# Side-chain replacements in a minibinder and their predicted effects

The target is Far upstream element-binding protein C-terminal domain-containing protein.

Target sequence: MAGTQEKIQLLLRIAHRLNEAHVEWALGASMLLYFKGITSDFRDIDLMVADRDAECVRTILLEMGESCPSDLTPNPMYRTKTFMEFLIDSIDIDVMAGFAIVKDGKVYDCALRKEQIVEKMLLGTEVIPLQSPLLWCKYYRLMGRTEKAEMIEKAMER

Starting minibinder: SNLFAEPGVRFLIGGVDSPDGFVAALLVAKYAPPENITVDDPGLEAILEKYRPEIRAIPDSIRTIEELKAYVEKNMPEVLEDFEAWRARKAAQ

Predicted structure:
């Protein structure tokens, strides 16, 4: 199982390729929360990408590893336009373009927008565009992941 | 275009542990206003502040880490010396 340092090094390689190709993307979910000091661990690298860049991202990631879909049955919680899963160096990479969550029969548009990227992290030599923890608190509540949402809320009170 | 020259975007500089990473931090410092930069090490922040006039003087034609590395080695080698001294002190802790 890959450790945190291996996941960070993979993120840097991915960021290099995506930035070089001028992809509009951002880091989301638990790895974002890890870098913001909200959680001590994470499993997947979750990439939010613009709809128009989804196929470019697919091509790039297929040069680095392989497509590895974990479930052939659609998850009714989501109406994401393009959801892709990859395995690179034994690390799971999730890519969401047109991210969308279903709650109480309603579809919530959670697609990456340029205005969501108000912060970037310089890590090593690479620029990592970040979504905000507050945005992901909203998303976790839509998913019914209350414990994650409360963790973020408590960290933001500081 | 220039990833380091985006108006209204905050930058977090952390985990600088190599000369190329430091040059990347100088590039951020050139193009981002100081109020939009957070540096997670006070020693590194002090180096960036010490060399603020020289960082402002970097030509706008320099836009990549490779270009800036060459410029710094030729025109501002003392900033690299301060970085290496800081890195050596940090490693000793």
């Amino acid at each position: 199982m890959a450790g945190t340092q291996e996941k960070i090094q993979l993120l840097l390689r991915i960021a290099h390729r995506l930035n070089e190709a001028h992809v509009e993307w951002a880091l989301g979910a638990s790895m974002l929360l890890y870098f913001k000091g909200i959680t001590s661990d994470f499993r997947d690298i979750d990439l939010m990408v613009a709809d128009r860049d989804a196929e470019c991202v697919r091509t790039i990631l297929l040069e680095m590893g392989e497509s590895c879909p974990s479930d052939l049955t659609p998850n009714p919680m989501y109406r994401t336009k393009t959801f892709m899963e990859f395995l690179i160096d034994s690390i799971d990479i999730d890519v969401m373009a047109g991210f969308a969550i279903v709650k109480d029969g309603k579809v919530y548009d959670c697609a990456l927008r340029k205005e969501q990227i108000v912060e970037k992290m310089l890590l090593g030599t690479e620029v990592i565009p970040l979504q905000s923890p507050l945005l992901w608190c909203k998303y976790y509540r839509l998913m019914g992941r209350t414990e994650k949402a409360e963790m973020i809320e408590k960290a933001m009170e500081r | 275009s220039n990833l380091f020259a985006e108006p209204g975007v905050r930058f977090l500089i952390g985990g600088v542990d190599s000369p190329d990473g430091f040059v990347a931090a100088l590039l951020v410092a050139k193009y981002a206003p100081p109020e939009n930069i957070t540096v997670d090490d006070p020693g590194l922040e002090a180096i960036l502040e010490k060399y603020r006039p020289e960082i402002r003087a970097i030509p706008d034609s320099i836009r990549t880490i490779e270009e800036l590395k060459a410029y710094v080695e030729k025109n501002m080698p003392e900033v690299l010396e301060d970085f290496e001294a800081w890195r050596a002190r940090k490693a000793a802790q």

All structures and binding outcomes described here come from computation, and none has been measured.

## Mutant 1: R10A

Binder Arg10, on strand 1, forms backbone hydrogen bonds with target Val118 and Lys120 and a salt bridge with Glu119. Trimming it to alanine is predicted to impair binding, so the starting design remains the running best.

Ala10 keeps the backbone bonds and touches target Glu119, but cannot pair with its charge. That loss probably matters, and binder Leu12 also loses contact with Glu119.

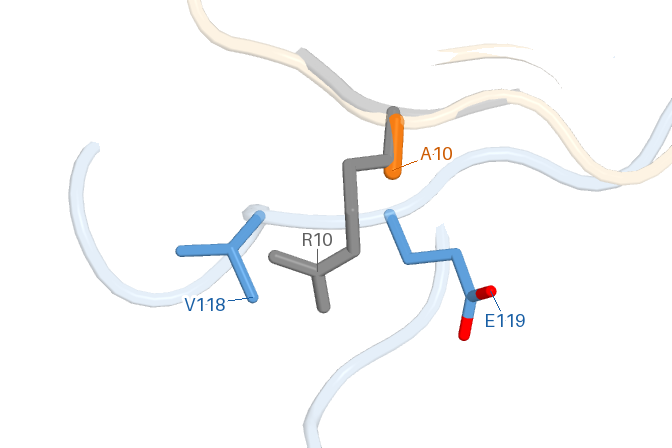
R10A beside target Val118 and Glu119, with the old side chain gray, the new one orange and target residues blue. Each close-up shows one of several predicted models, with close polar atoms joined by dashes; the text counts only contacts that most of the models share.

## Mutant 2: F4Y + F11E

Binder Phe4, in a loop, rests against target Val127, while Phe11, on strand 1, lies against target Lys120. Changing them to tyrosine and glutamate is predicted to destabilize the complex severely, and both replacements are dropped.

The mutant cannot be placed reliably on the target. A charge where a ring used to pack is a plausible cause, though this pair cannot apportion the blame.

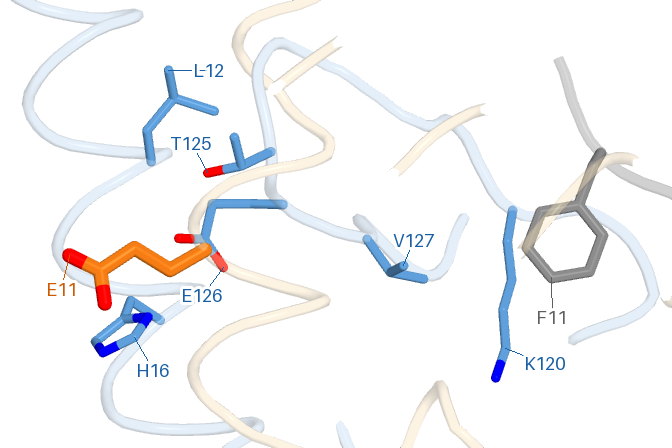
F11E laid onto the earlier design's pose, with target residues including Lys120 and Val127.

## Mutant 3: L12K + D20E + G21A

Binder Leu12 contacts target Glu119 and Met121 and pairs its backbone with Lys120 and Leu122. On binder helix 1, Asp20 grazes target Thr125, and Gly21 grazes target Leu122, Gly124 and Thr125. Predicted binding is essentially unchanged by the replacements, and the running best stands.

Lys12 keeps only the backbone bonds, Glu20 stays marginal, and Ala21 settles against target Gly124. Packing gained and packing lost may cancel.

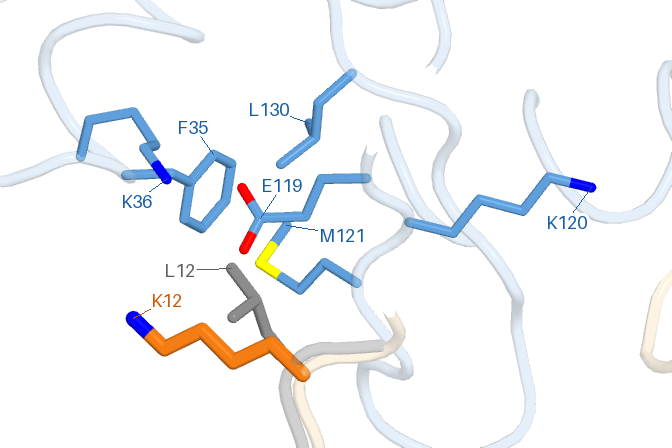
L12K among target residues including Glu119, Lys120 and Met121.

## Mutant 4: V9I

Loop residue Val9 of the binder touches target Glu119 and Lys120, and isoleucine enlarges it by one carbon. The complex is predicted to be about as stable as before, so valine stays.

Ile9 also reaches target Val118, but binder Leu12 loses its contact with target Glu119, which suggests an even trade.

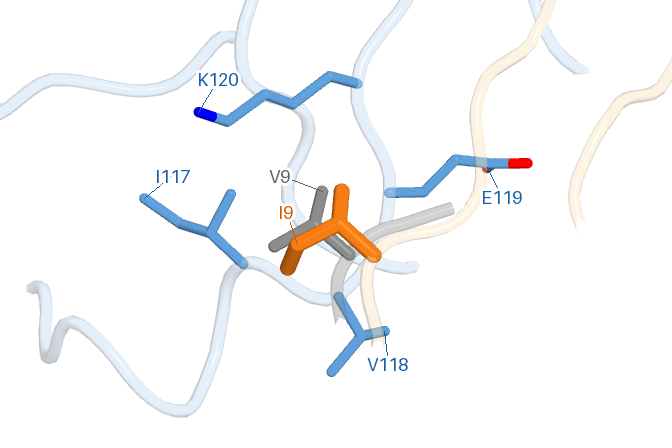
V9I with target Ile117, Val118, Glu119 and Lys120.

## Mutant 5: L3Q + F11D + I65Q

Three hydrophobic binder residues turn polar: loop residue Leu3, which meets target Asn19 and Val127; Phe11, against target Lys120; and Ile65 on helix 3, against target Thr125. The combination is predicted to impair binding greatly and is discarded.

No dependable bound arrangement emerges. Too much nonpolar contact is probably removed at once, although no single replacement can be held responsible.

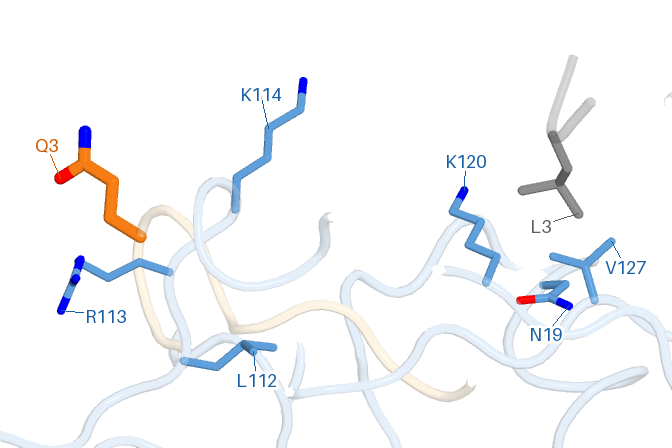
L3Q laid onto the earlier design's pose, with target residues including Asn19 and Val127.

## Mutant 6: I13V

On strand 1, binder Ile13 leans on target Leu122. Shortening it to valine has little predicted effect on binding and is not adopted.

Val13 still meets target Leu122. Both side chains are hydrophobic and β-branched, a shape that suits strands, so the extra carbon appears dispensable.

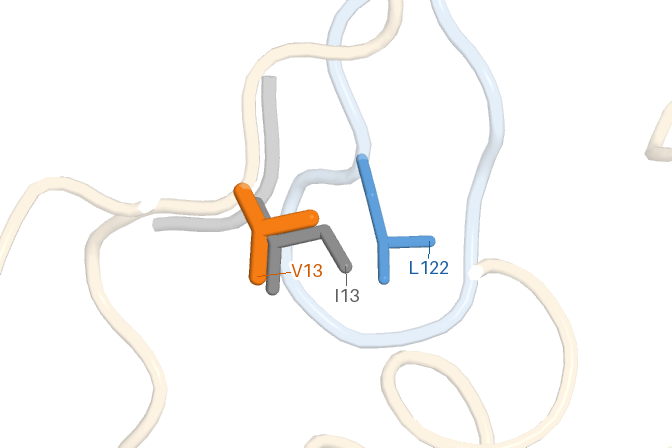
I13V next to target Leu122.

## Mutant 7: L12K + G21A + E45R

Binder Leu12, against target Glu119 and Met121, and Gly21, near target Gly124, change along with Glu45 on helix 2, which has no lasting target contact. Together the replacements are predicted to improve binding, and this mutant becomes the running best.

Lys12 retains just its backbone bonds, Ala21 presses on target Gly124, and Arg45 finds no steady partner. The difference from mutant 3 is that E45R is present and D20E absent. Either could matter, and the contacts do not explain the gain.

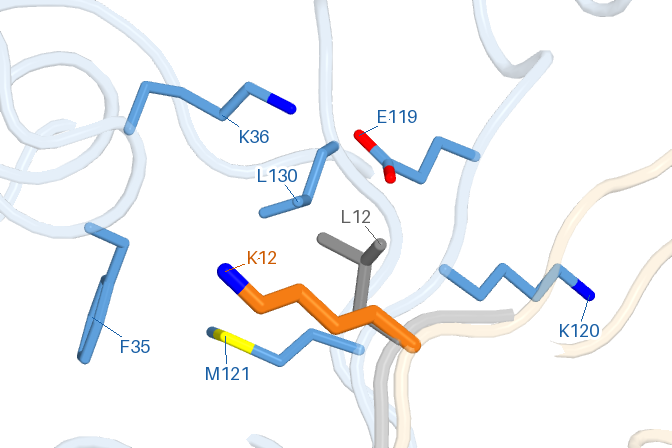
L12K with nearby target residues including Phe35, Glu119 and Met121.

## Mutant 8: A24N + V28L

Two residues on binder helix 1 grow: Ala24, which sits against target Leu122, and Val28, which only brushes it. The pair is predicted to destabilize the complex strongly, leaving mutant 7 the running best.

Asn24 still touches target Leu122, but Leu28 does not, and the binder shifts. Its Leu3 loses target Asn19, while its Phe4 and Phe11 lose target Val127. Extra bulk, or a polar amide facing leucine, may dislodge it.

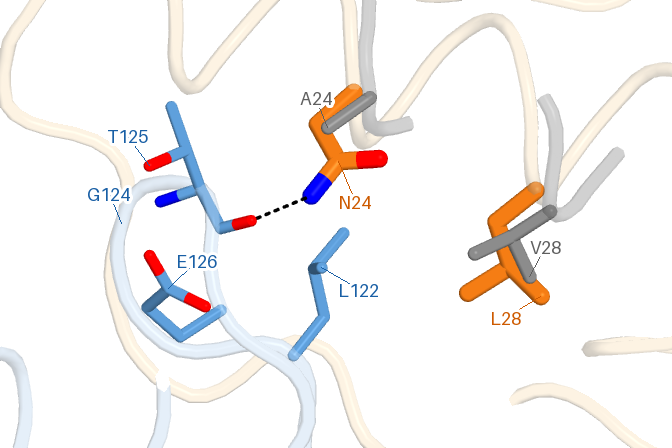
A24N and V28L with target Leu122, Gly124, Thr125 and Glu126.

## Mutant 9: K12D + D20T + V28F

Binder Lys12 makes backbone bonds to target Lys120 and Leu122, while Asp20 and Val28 skim target Thr125 and Leu122, respectively. Replacing all three is predicted to impair binding sharply, and none is kept.

The binder's placement becomes too uncertain to assign contacts. Aspartate suits strands poorly and might repel target Glu119, while phenylalanine might crowd helix 1, but neither idea is tested alone.

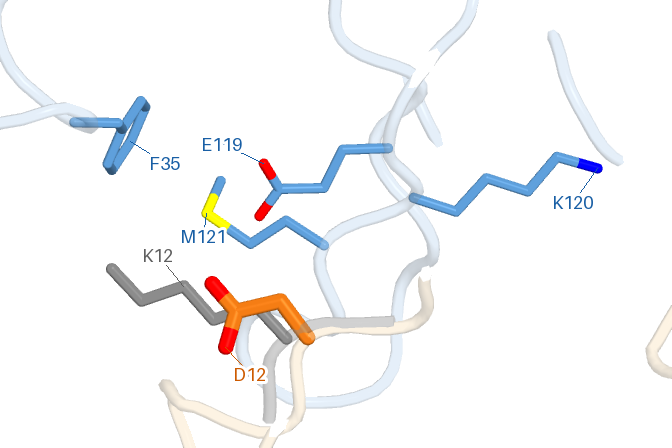
K12D with target Phe35, Glu119, Lys120 and Met121.

## Mutant 10: G14V

Binder Gly14, on strand 1, hydrogen-bonds to the backbone of target Leu122 and has no side chain to offer. Valine here is predicted to stabilize the complex and joins the running best.

Val14 preserves the bond and adds packing against target Met121, although binder Leu3 loses target Val127. The benefit likely comes from the new hydrophobic contact, perhaps helped by a less flexible strand.

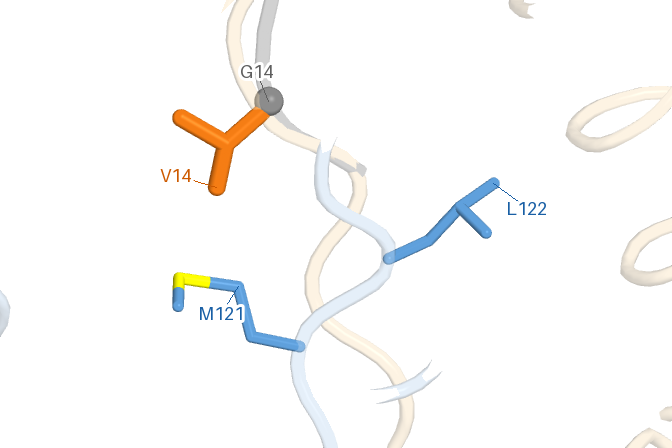
G14V beside target Met121 and Leu122.

## Mutant 11: A32H + W86F

Neither binder Ala32, in a loop, nor Trp86, on helix 4, consistently touches the target. Histidine and phenylalanine at these sites are predicted to improve binding, giving a new running best.

The new residues also lack steady target contacts. Elsewhere, binder Leu3 regains target Val127, Phe4 reaches target Leu122, and Val9 trades target Glu119 for Val118. A subtle adjustment of the fold could be responsible, but which replacement acts is unknown.

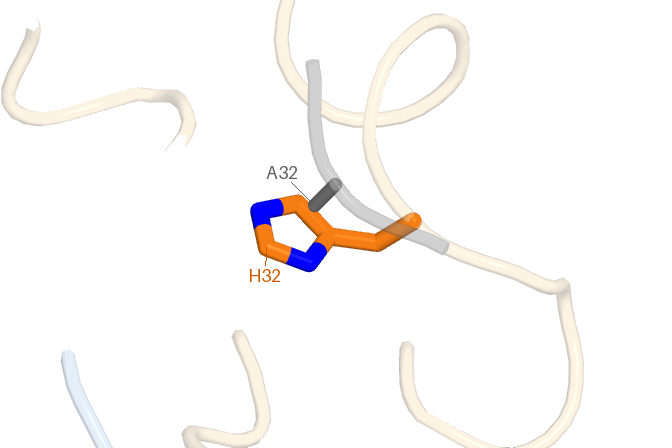
A32H, with no target residue close enough to draw.

## Mutant 12: F4E + E6P + F86Y

In the binder's opening loop, Phe4 covers target Leu122 and Val127, and Glu6 forms salt bridges with target Lys114 and Lys120. Binder Phe86 has no regular target partner. These replacements are predicted to destabilize the complex markedly and are set aside.

Glu4 merely grazes target Lys120, and neither Pro6 nor Tyr86 holds a contact. Binder Leu3 loses target Asn19 and Val9 loses target Val118, though Lys12 gains a hydrogen bond to the backbone of target Phe35. Losing both the ring and the salt bridges probably loosens the loop.

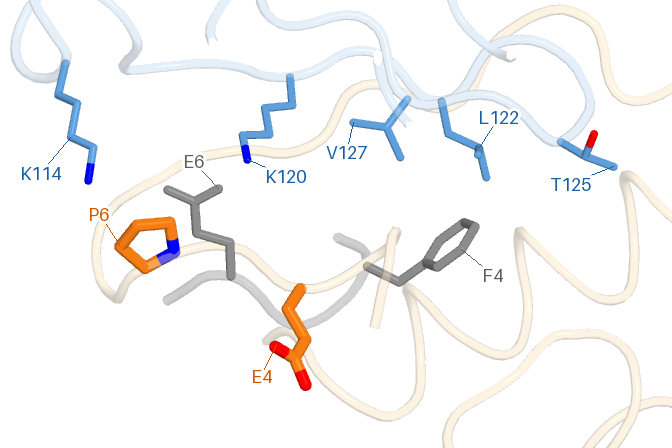
F4E and E6P with target residues including Lys114, Lys120, Leu122 and Val127.

## Mutant 13: R10K + K12R + A21I

In the running best, binder Arg10 and Lys12 engage the target only through backbone bonds, and Ala21 abuts target Gly124. Swapping the two basic residues and enlarging the alanine is predicted to impair binding, so mutant 11 stays.

The backbone bonds survive, Lys10 touches target Glu119, and Ile21 still meets target Gly124. Arg12 gains a salt bridge with target Glu119 and contact with Met121, but approaches the positive target Lys36. Repulsion there or bulk at binder position 21 may outweigh the gains, and R10K could also contribute.

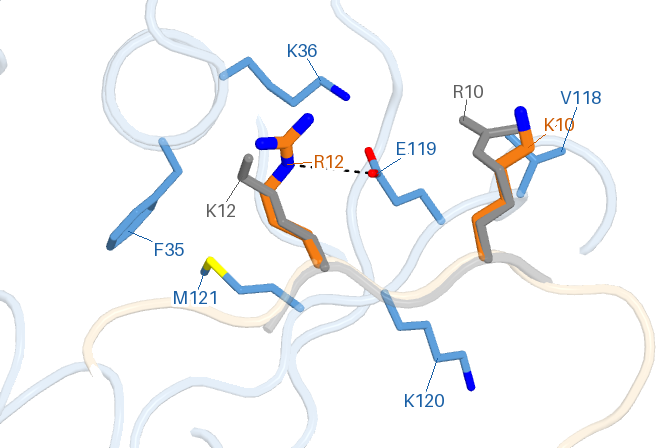
K12R and R10K with target residues including Lys36, Glu119 and Met121.

## Mutant 14: F11E

Binder Phe11 now lies against target Lys120 and Val127. Glutamate at this position alone is predicted to impair binding severely and is rejected.

Glu11 hardly reaches target Lys120, and binder Phe4 loses target Leu122, although binder Lys12 picks up target Glu119 and Met121. Lysine has a long hydrocarbon stem, so this site probably needs nonpolar surface more than an opposite charge. That reading also fits mutants 2 and 5.

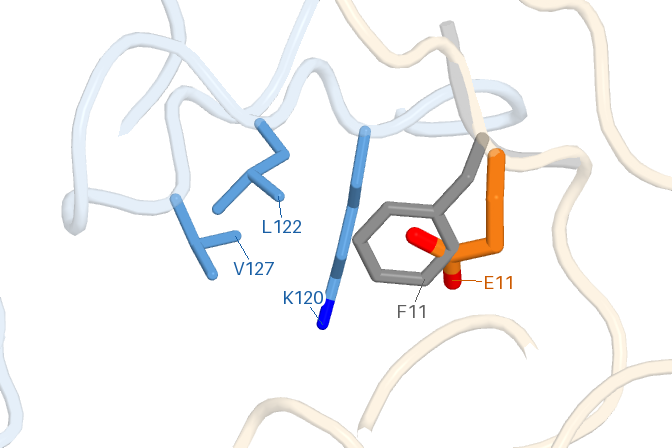
F11E with target Lys120, Leu122 and Val127.

## Mutant 15: E6D + F11Y + K12R

Binder Glu6 pairs with target Lys114 and Lys120, Phe11 contacts target Lys120 and Val127, and Lys12 supplies backbone bonds. Giving each a close chemical relative leaves predicted stability about level, and the running best is unchanged.

Asp6 and Tyr11 each retain only target Lys120. Arg12 again bridges to target Glu119 while nearing Lys36, so that proximity need not be costly. The new bridge may offset the lost contacts, and keeping a ring at binder position 11 probably helps.

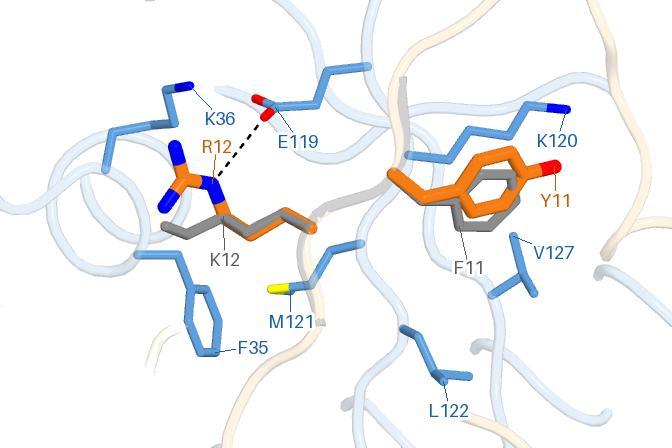
K12R and F11Y with target residues including Lys36, Glu119, Lys120 and Val127.

## Mutant 16: D17E

Binder Asp17 occupies a loop and makes no persistent target contact. Lengthening it to glutamate is predicted neither to improve nor to impair binding appreciably, so aspartate remains.

Glu17 keeps the charge and likewise finds no partner, which probably explains the indifference.

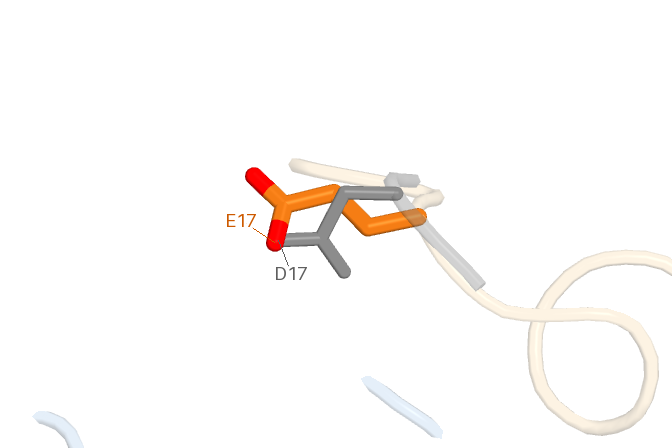
D17E, with no target residue near enough to show.

## The resulting design

The overall best is mutant 11, carrying L12K + G14V + G21A + A32H + E45R + W86F. Together these are predicted to improve binding greatly over the start, and the interface is modelled with confidence.

Final sequence: SNLFAEPGVRFKIVGVDSPDAFVAALLVAKYHPPENITVDDPGLRAILEKYRPEIRAIPDSIRTIEELKAYVEKNMPEVLEDFEAFRARKAAQ

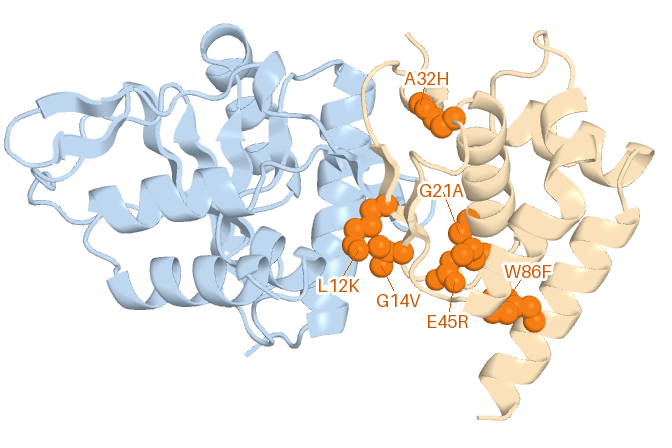
The whole final complex, with the target pale blue, the binder pale orange and side chains that differ from the start as orange spheres.

## What this target wants from a binder

The predictions favor a binder strand whose positions 10, 12 and 14 pair with the backbone of target Val118, Lys120 and Leu122. Along that strand they favor arginine at 10, an aromatic ring at 11, isoleucine or valine at 13, and valine at 14, which reaches target Met121 and Leu123 in the final design. Binder position 12 accepts leucine, lysine or, in some combinations, arginine.

Around the strand, the favored binder keeps hydrophobic Leu3 and Phe4 on target Val127, an acid at position 6 near target Lys120, and Ile65 on target Thr125. Small alanines at binder positions 21 and 24 fit against target Gly124 and Leu122.

The clearest thing to avoid is an acid at binder position 11. Combined replacements also argue, less directly, against polar residues at 3, 4 and 65, proline at 6, aspartate at 12, and added bulk at 21, 24 and 28.